The target is the addiction module component from Niabella.

Target sequence: MENNRNNERIVSLQLSNDEAIVLLEWLINFNQEEHSGLFEDQSEKRALWNLEALLEKNVTEILNPDYLEILAKARERLRDDA

Starting minibinder sequence: SLKEIIEELKYNLRYLEDRYTKGIEELEELAEEEPGRREKIEENRDFIKKRLKKRSAAYRKRISDLEKQQ

Computed backbone of the complex, before any changes:
């Protein structure tokens, strides 16, 4: 952890690879649409855009030649069992 | 600030475009190297092309809307 050289507090989070893949896919689709009445403040939209950009830089699978299969398997592993 | 938000969006757009364009080129090369998987690889290449087009348009619209507020 780098000491707060920019006078900003940084929060670090850990996601599994499956979580990052599924979340990025959802954010990409969600952030492209308008959602009337969903947000209480515009800052929430900004936070989601920033999260998408961060995940984009960390999830390599989206450009994998097997991405659609990788996504489907990640969703299956994360889905609640019946 | 608004100026900082606009510059961050422009940076993220450039990053996205550069990354996806390179990824598309690599998928096209892979399809030639692996002809037995060409159809599957091209399906993913086409998906990524559509995604790039749609995401780039969304970024450009957001940037434009914010620049009108300056």
């Amino acid at each position: 952890m780098e000491n707060n050289r920019n006078n900003e507090r940084i929060v670090s989070l850990q996601l599994s690879n499956d979580e990052a893949i599924v979340l990025l896919e959802w954010l990409i689709n969600f952030n492209q649409e308008e959602h009337s009445g969903l947000f209480e403040d515009q800052s929430e939209k900004r936070a989601l855009w920033n999260l998408e950009a961060l995940l984009e830089k960390n999830v390599t699978e989206i450009l994998n030649p097997d991405y659609l299969e990788i996504l489907a398997k990640a969703r299956e592993r994360l889905r609640d069992d019946a | 600030s608004l100026k900082e938000i606009i510059e961050e969006l422009k940076y993220n757009l450039r990053y996205l475009e550069d990354r996806y364009t390179k990824g598309i080129e690599e998928l096209e090369e892979l399809a030639e190297e692996e002809p037995g998987r060409r159809e599957k690889i091209e399906e993913n290449r086409d998906f990524i092309k559509k995604r790039l087009k749609k995401r780039s348009a969304a970024y450009r619209k957001r940037i434009s809307d914010l620049e009108k507020q300056q």

All structures and effects on binding are computed estimates, untested by experiment.

Round 1 makes the change Phe47Trp in the binder's second helix, where phenylalanine rests against target Tyr67 and Leu68. Predicted target engagement is comparable to that of the starting design, which remains the reference, the best design so far and the basis for the next change. Tryptophan touches the same two residues, so its larger ring apparently adds little.

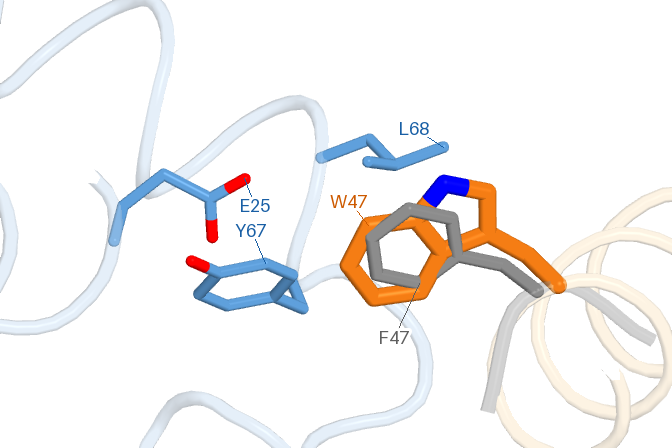
Phe47Trp beside target Glu25, Tyr67 and Leu68, with the old side chain gray, the new one orange and target residues blue. Here and below, any dashes link polar atoms that lie close in one sampled model; the text goes by what most predictions agree on, which may be fewer bonds.

Round 2 tries Lys40Arg, replacing a second-helix lysine that forms salt bridges with target Asp66 and Glu69. Modeled binding is essentially unchanged, and lysine stays. Arginine keeps the charge but only grazes those acids and target Pro65, which suggests that the bridges contribute little.

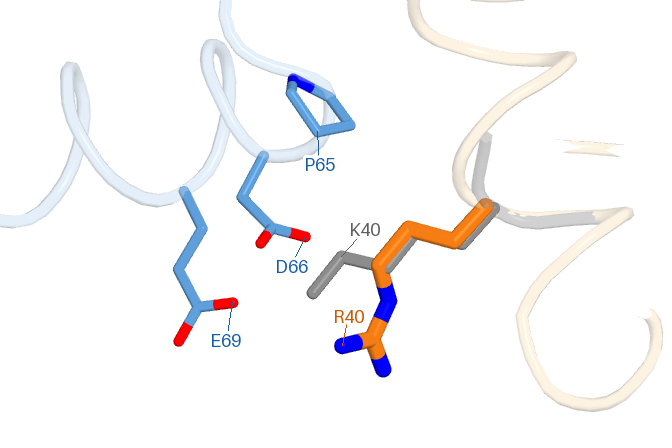
Lys40Arg with target Pro65, Asp66 and Glu69.

Round 3 introduces Lys54Leu farther along that helix, where lysine just reaches target Gln32. In silico, the variant's affinity is on par with the reference, and it is set aside. Leucine makes equally faint contact, so its hydrophobic surface probably finds little to bury against.

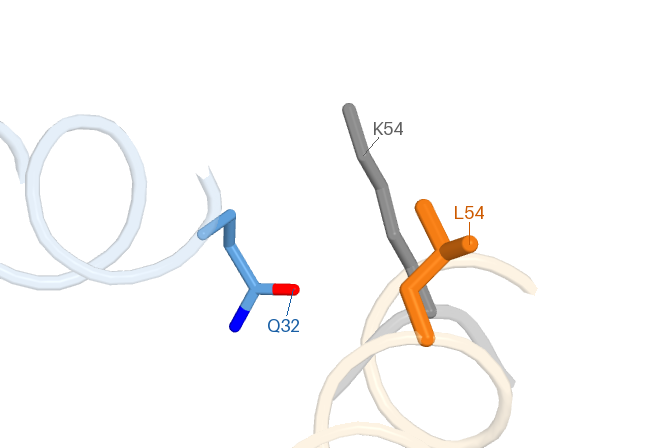
Lys54Leu near target Gln32.

Round 4 tests Arg51Tyr. This second-helix arginine pairs with the charge of target Glu25 and lies against target Ile28. The interface is predicted to be less stable, so arginine stays. Tyrosine contacts target Ile28 and Glu56 and hydrogen-bonds to Glu52, but the salt bridge disappears. Binder Ile5, Asn44 and Phe47 also lose contacts while others form, so the cost may reflect a wider shift in fit.

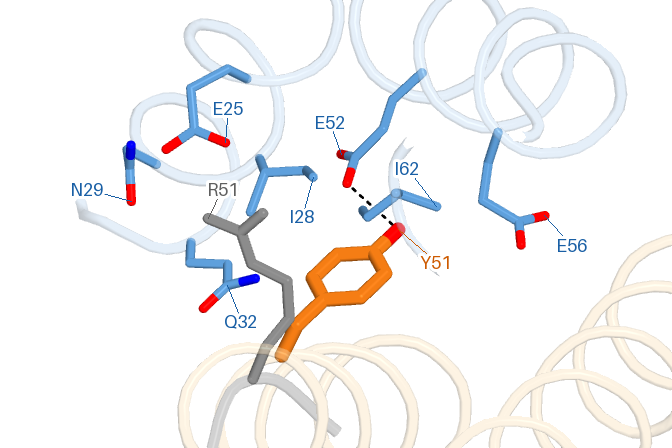
Arg51Tyr among target Glu25, Ile28, Glu52 and Glu56.

Round 5 combines Lys40Trp, Arg55Tyr and Tyr59Arg in the second helix. Lys40 bridges to target Asp66 and Glu69, Arg55 bridges to target Glu52 and Glu56 while touching Ile28, and Tyr59 skims target Glu52 and Ala53. The prediction is greatly reduced binding, and all three are discarded. The variant cannot be placed reliably on the target, leaving its contacts unknown. Removing both sets of salt bridges while adding bulky rings may be responsible, but no single change can be blamed.

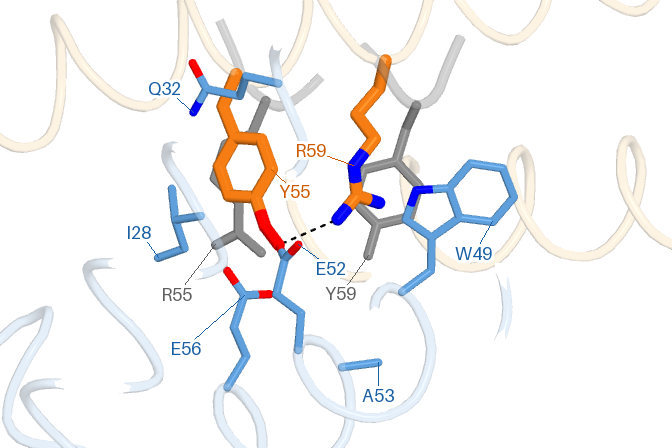
Arg55Tyr and Tyr59Arg with target Ile28, Glu52, Ala53 and Glu56.

Round 6 makes Arg55His alone, replacing the arginine that engages target Ile28, Glu52 and Glu56. The computed verdict on binding is no real difference, and the reference stands. Histidine touches target Ile28 and Glu52 and hydrogen-bonds to the latter. The salt bridges at this position therefore seem dispensable.

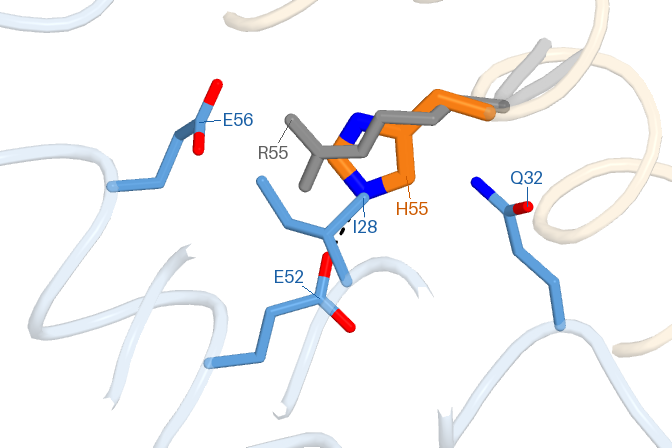
Arg55His with target Ile28, Gln32, Glu52 and Glu56.

Round 7 moves to the first helix with Glu8Asp, where glutamate brushes target Asn50. Predicted engagement is comparable to the reference, so glutamate remains. The shorter aspartate only grazes target Arg46, consistent with a peripheral position where neither acid does much.

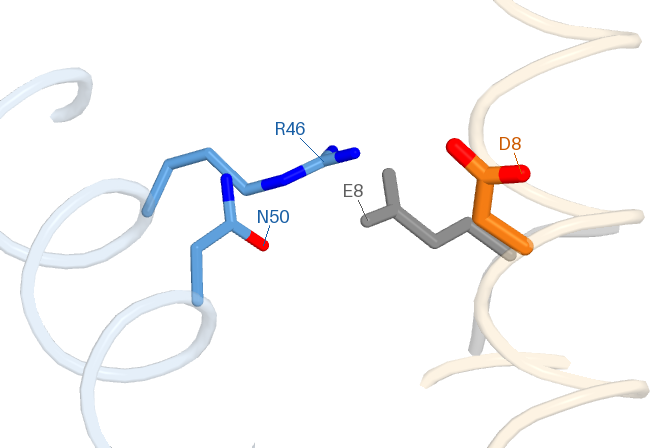
Glu8Asp near target Arg46 and Asn50.

Round 8 introduces Arg62Gln late in the second helix, where arginine makes marginal contact with target Trp49. Modeled binding improves, and the variant becomes the reference. Glutamine settles against target Trp49 and hydrogen-bonds to target Arg46, although binder Leu9 loses its contact with the tryptophan. A neutral amide probably suits this site because it can accept a hydrogen bond from the target's arginine, which another positive charge would tend to repel.

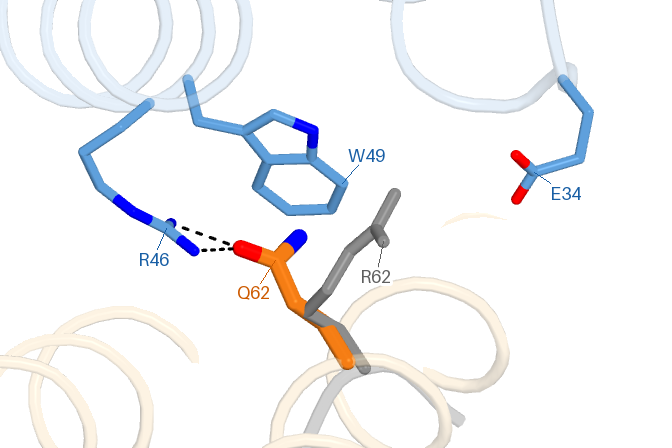
Arg62Gln with target Glu34, Arg46 and Trp49.

Round 9 tries Gln62Leu, exchanging that partner of target Arg46 and Trp49 for a nonpolar side chain. In silico, affinity falls far below the reference, and glutamine is retained. Leucine still lies against the tryptophan but cannot hydrogen-bond to the arginine. Because the two side chains are similar in size, the comparison points to the polar interaction as the valuable one.

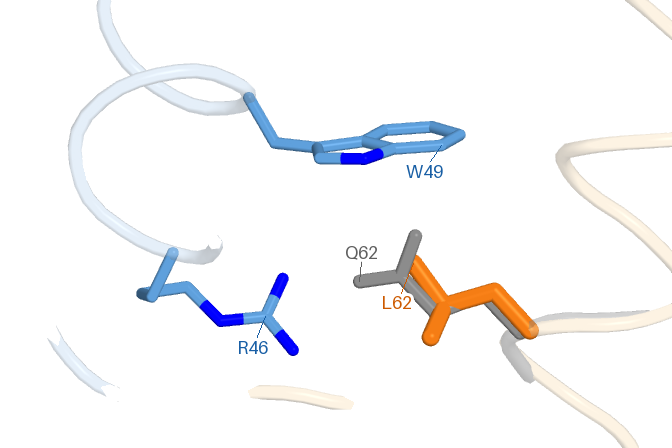
Gln62Leu with target Arg46 and Trp49.

Round 10 repeats Arg51Tyr, now with binder Gln62 present. Here the arginine bridges to target Glu25, touches Ile28 and hydrogen-bonds to Asn29. The modeled interface is about as stable as before, and the change is not kept. Tyrosine again meets target Ile28, Glu52 and Glu56, this time hydrogen-bonding to both acids, while binder Tyr20 loses its hold on target Glu56. The contacts do not clearly explain the difference from round 4, but a change's effect can evidently depend on its background.

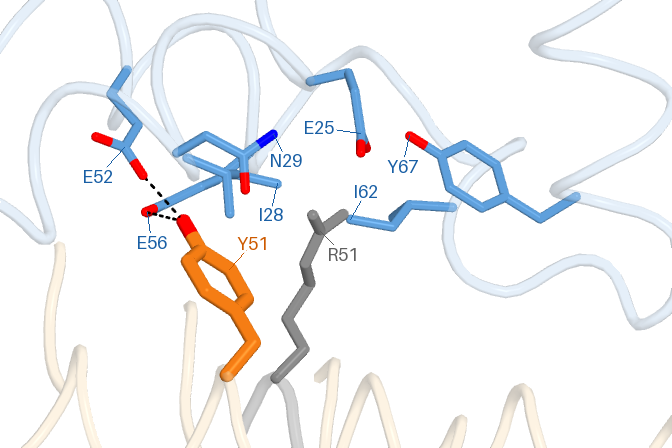
Arg51Tyr with target Glu25, Ile28, Asn29, Glu52 and Glu56.

Round 11 combines Arg19Thr, Phe47Tyr and Arg55Ser. In the reference, first-helix Arg19 touches target Leu63, Phe47 touches target Tyr67, and Arg55 engages target Ile28, Glu52 and Glu56. The set is predicted to enhance binding and becomes the reference. Thr19 only skims target Leu63, while Ser55 trades the salt bridges for a hydrogen bond to target Gln32. Tyr47 hydrogen-bonds to target Glu25 and nestles against Ile62, Tyr67 and Leu68. New polar bonds and broader packing may outweigh the lost contacts, though the credit belongs to the set as a whole.

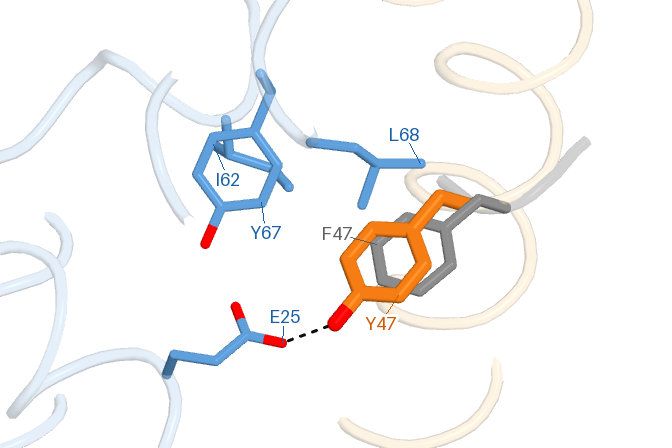
Phe47Tyr with target Glu25, Ile62, Tyr67 and Leu68.

Round 12 makes Leu27His in the first helix, where leucine rests on Pro65 in a target loop. The computed verdict is a gain in binding, and His27 joins the reference. Histidine contacts both target Leu63 and Pro65. Meanwhile, binder Asn44 moves its hydrogen bonds from the backbone of target Pro65 and Tyr67 to that of Ile62 and Asn64, and binder Tyr15 reaches target Glu56. The flat, polar ring may seat the binder more snugly along this stretch.

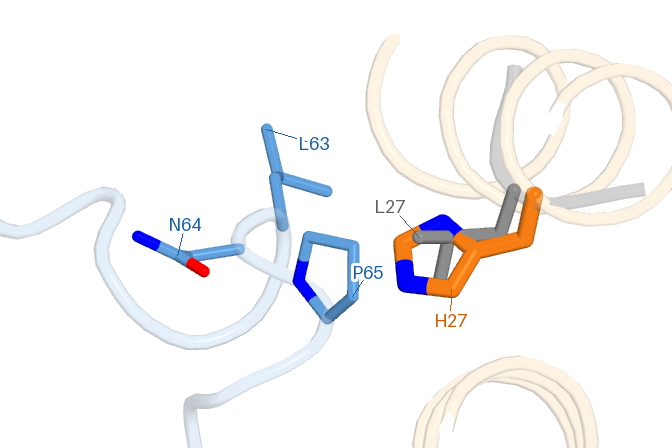
Leu27His beside target Leu63, Asn64 and Pro65.

Round 13 tests Thr19Val, where threonine now sits against target Leu63. Predicted engagement is comparable to the reference, which keeps threonine. Valine has nearly the same shape and makes the same contact, suggesting that the hydroxyl is unimportant.

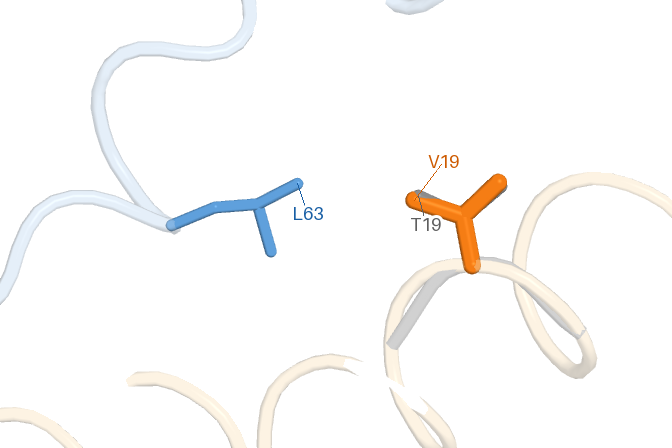
Thr19Val beside target Leu63.

Round 14 makes Tyr47Phe, removing the hydroxyl that bonds to target Glu25 from a ring lying against target Ile62, Tyr67 and Leu68. Modeled binding is about unchanged, and tyrosine stays. Phenylalanine loses the hydrogen bond but preserves all three packing contacts. The bond thus appears optional, and Phe47Tyr alone is unlikely to explain round 11.

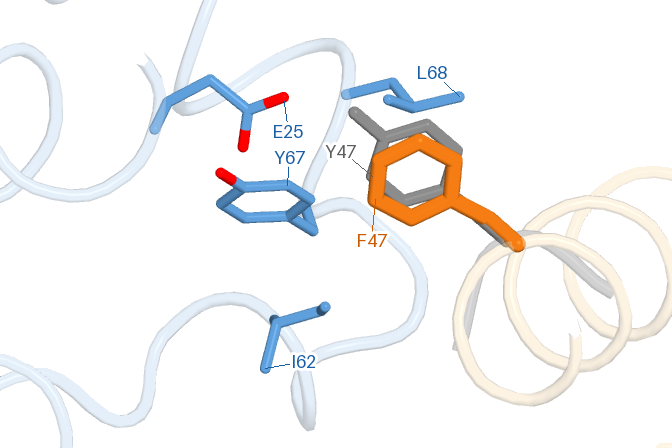
Tyr47Phe with target Glu25, Ile62, Tyr67 and Leu68.

Round 15 introduces Asn12Tyr in the first helix, where asparagine hydrogen-bonds to target Lys57. In silico, affinity declines relative to the reference, and the change is dropped. Tyrosine leans on target Ala53 and Lys57 without that bond. Binder Tyr15 also loses target Glu56, and binder Ser55 loses its bond to target Gln32. The added bulk seems a poor substitute for a compact polar contact.

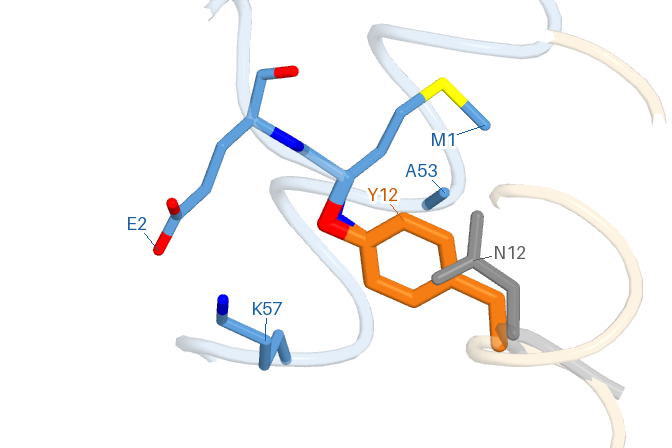
Asn12Tyr near target Ala53 and Lys57.

Round 16 tries Ala58Met in the second helix, where alanine touches target Trp49. The modeled interface is roughly as stable as before, so alanine remains. Methionine touches the same tryptophan. Binder Lys54 gains contacts with target Asn29 and Gln32, while binder Ile5, Tyr15 and Ser55 lose contacts, and these effects may cancel.

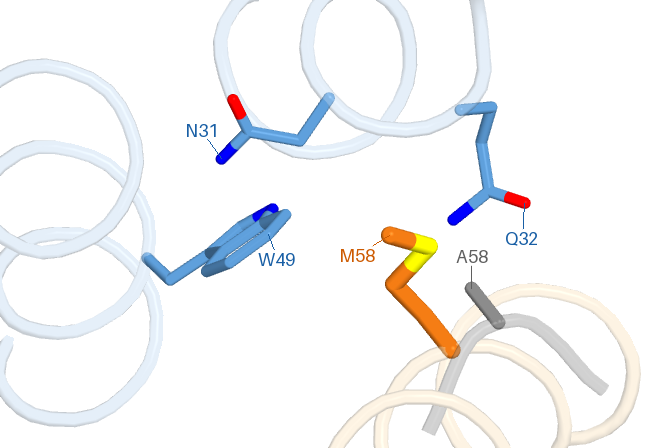
Ala58Met with target Asn31, Gln32 and Trp49.

Round 17 combines Ile5Met, Leu16Phe and His27Phe in the first helix. Ile5 touches target Arg46, Leu16 touches target Glu56, and His27 touches target Leu63 and Pro65. The prediction is sharply reduced binding, and none is kept. The new residues retain those partners, and Phe27 adds target Asn64. However, binder Tyr15 and Tyr20 lose target Glu56, including the hydrogen bond from Tyr20. The larger side chains may displace the helix, but their individual effects cannot be separated.

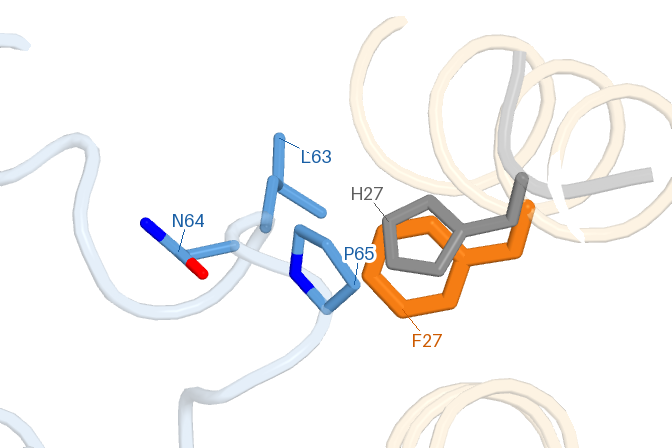
His27Phe beside target Leu63, Asn64 and Pro65.

The best design overall is the reference from round 12. It carries Arg19Thr, Leu27His, Phe47Tyr, Arg55Ser and Arg62Gln, and is predicted to bind far better than the start, with a confidently modeled interface.

Final sequence: SLKEIIEELKYNLRYLEDTYTKGIEEHEELAEEEPGRREKIEENRDYIKKRLKKSSAAYRKQISDLEKQQ

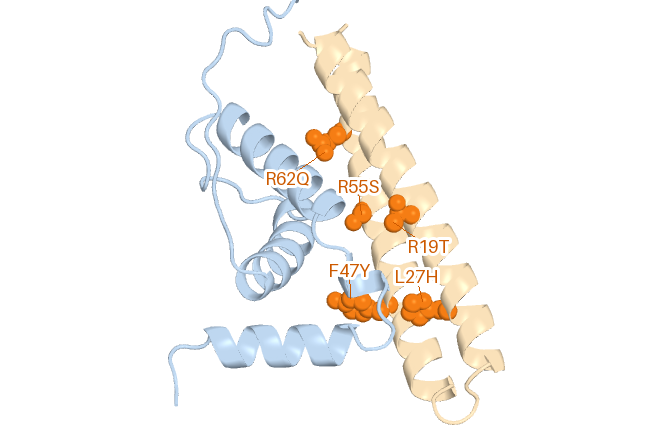
The final complex, with the target pale blue, the binder pale orange and side chains that differ from the start as orange spheres.

Against this target, the predictions most clearly favor a neutral hydrogen-bonding residue, glutamine, at binder position 62, facing target Arg46 and Trp49. They also favor histidine at 27 against target Leu63 and Pro65, and a compact amide at 12 for target Lys57. In the modeled interface, binder Tyr20 bonds to target Glu56, binder Asn44 bonds to the target backbone, and an aromatic ring at 47, with or without a hydroxyl, covers target Ile62, Tyr67 and Leu68. Small residues serve at binder positions 19 and 55, although their benefit appears only in a combined change.

The predictions argue against leucine or arginine at 62, tyrosine at 12, and enlarging positions 5, 16 and 27 together. They also disfavor aromatic rings at 40 and 55 combined with arginine at 59, and make arginine a safer choice than tyrosine at 51. Overall, they favor well-placed polar groups and close fit over added bulk or additional salt bridges.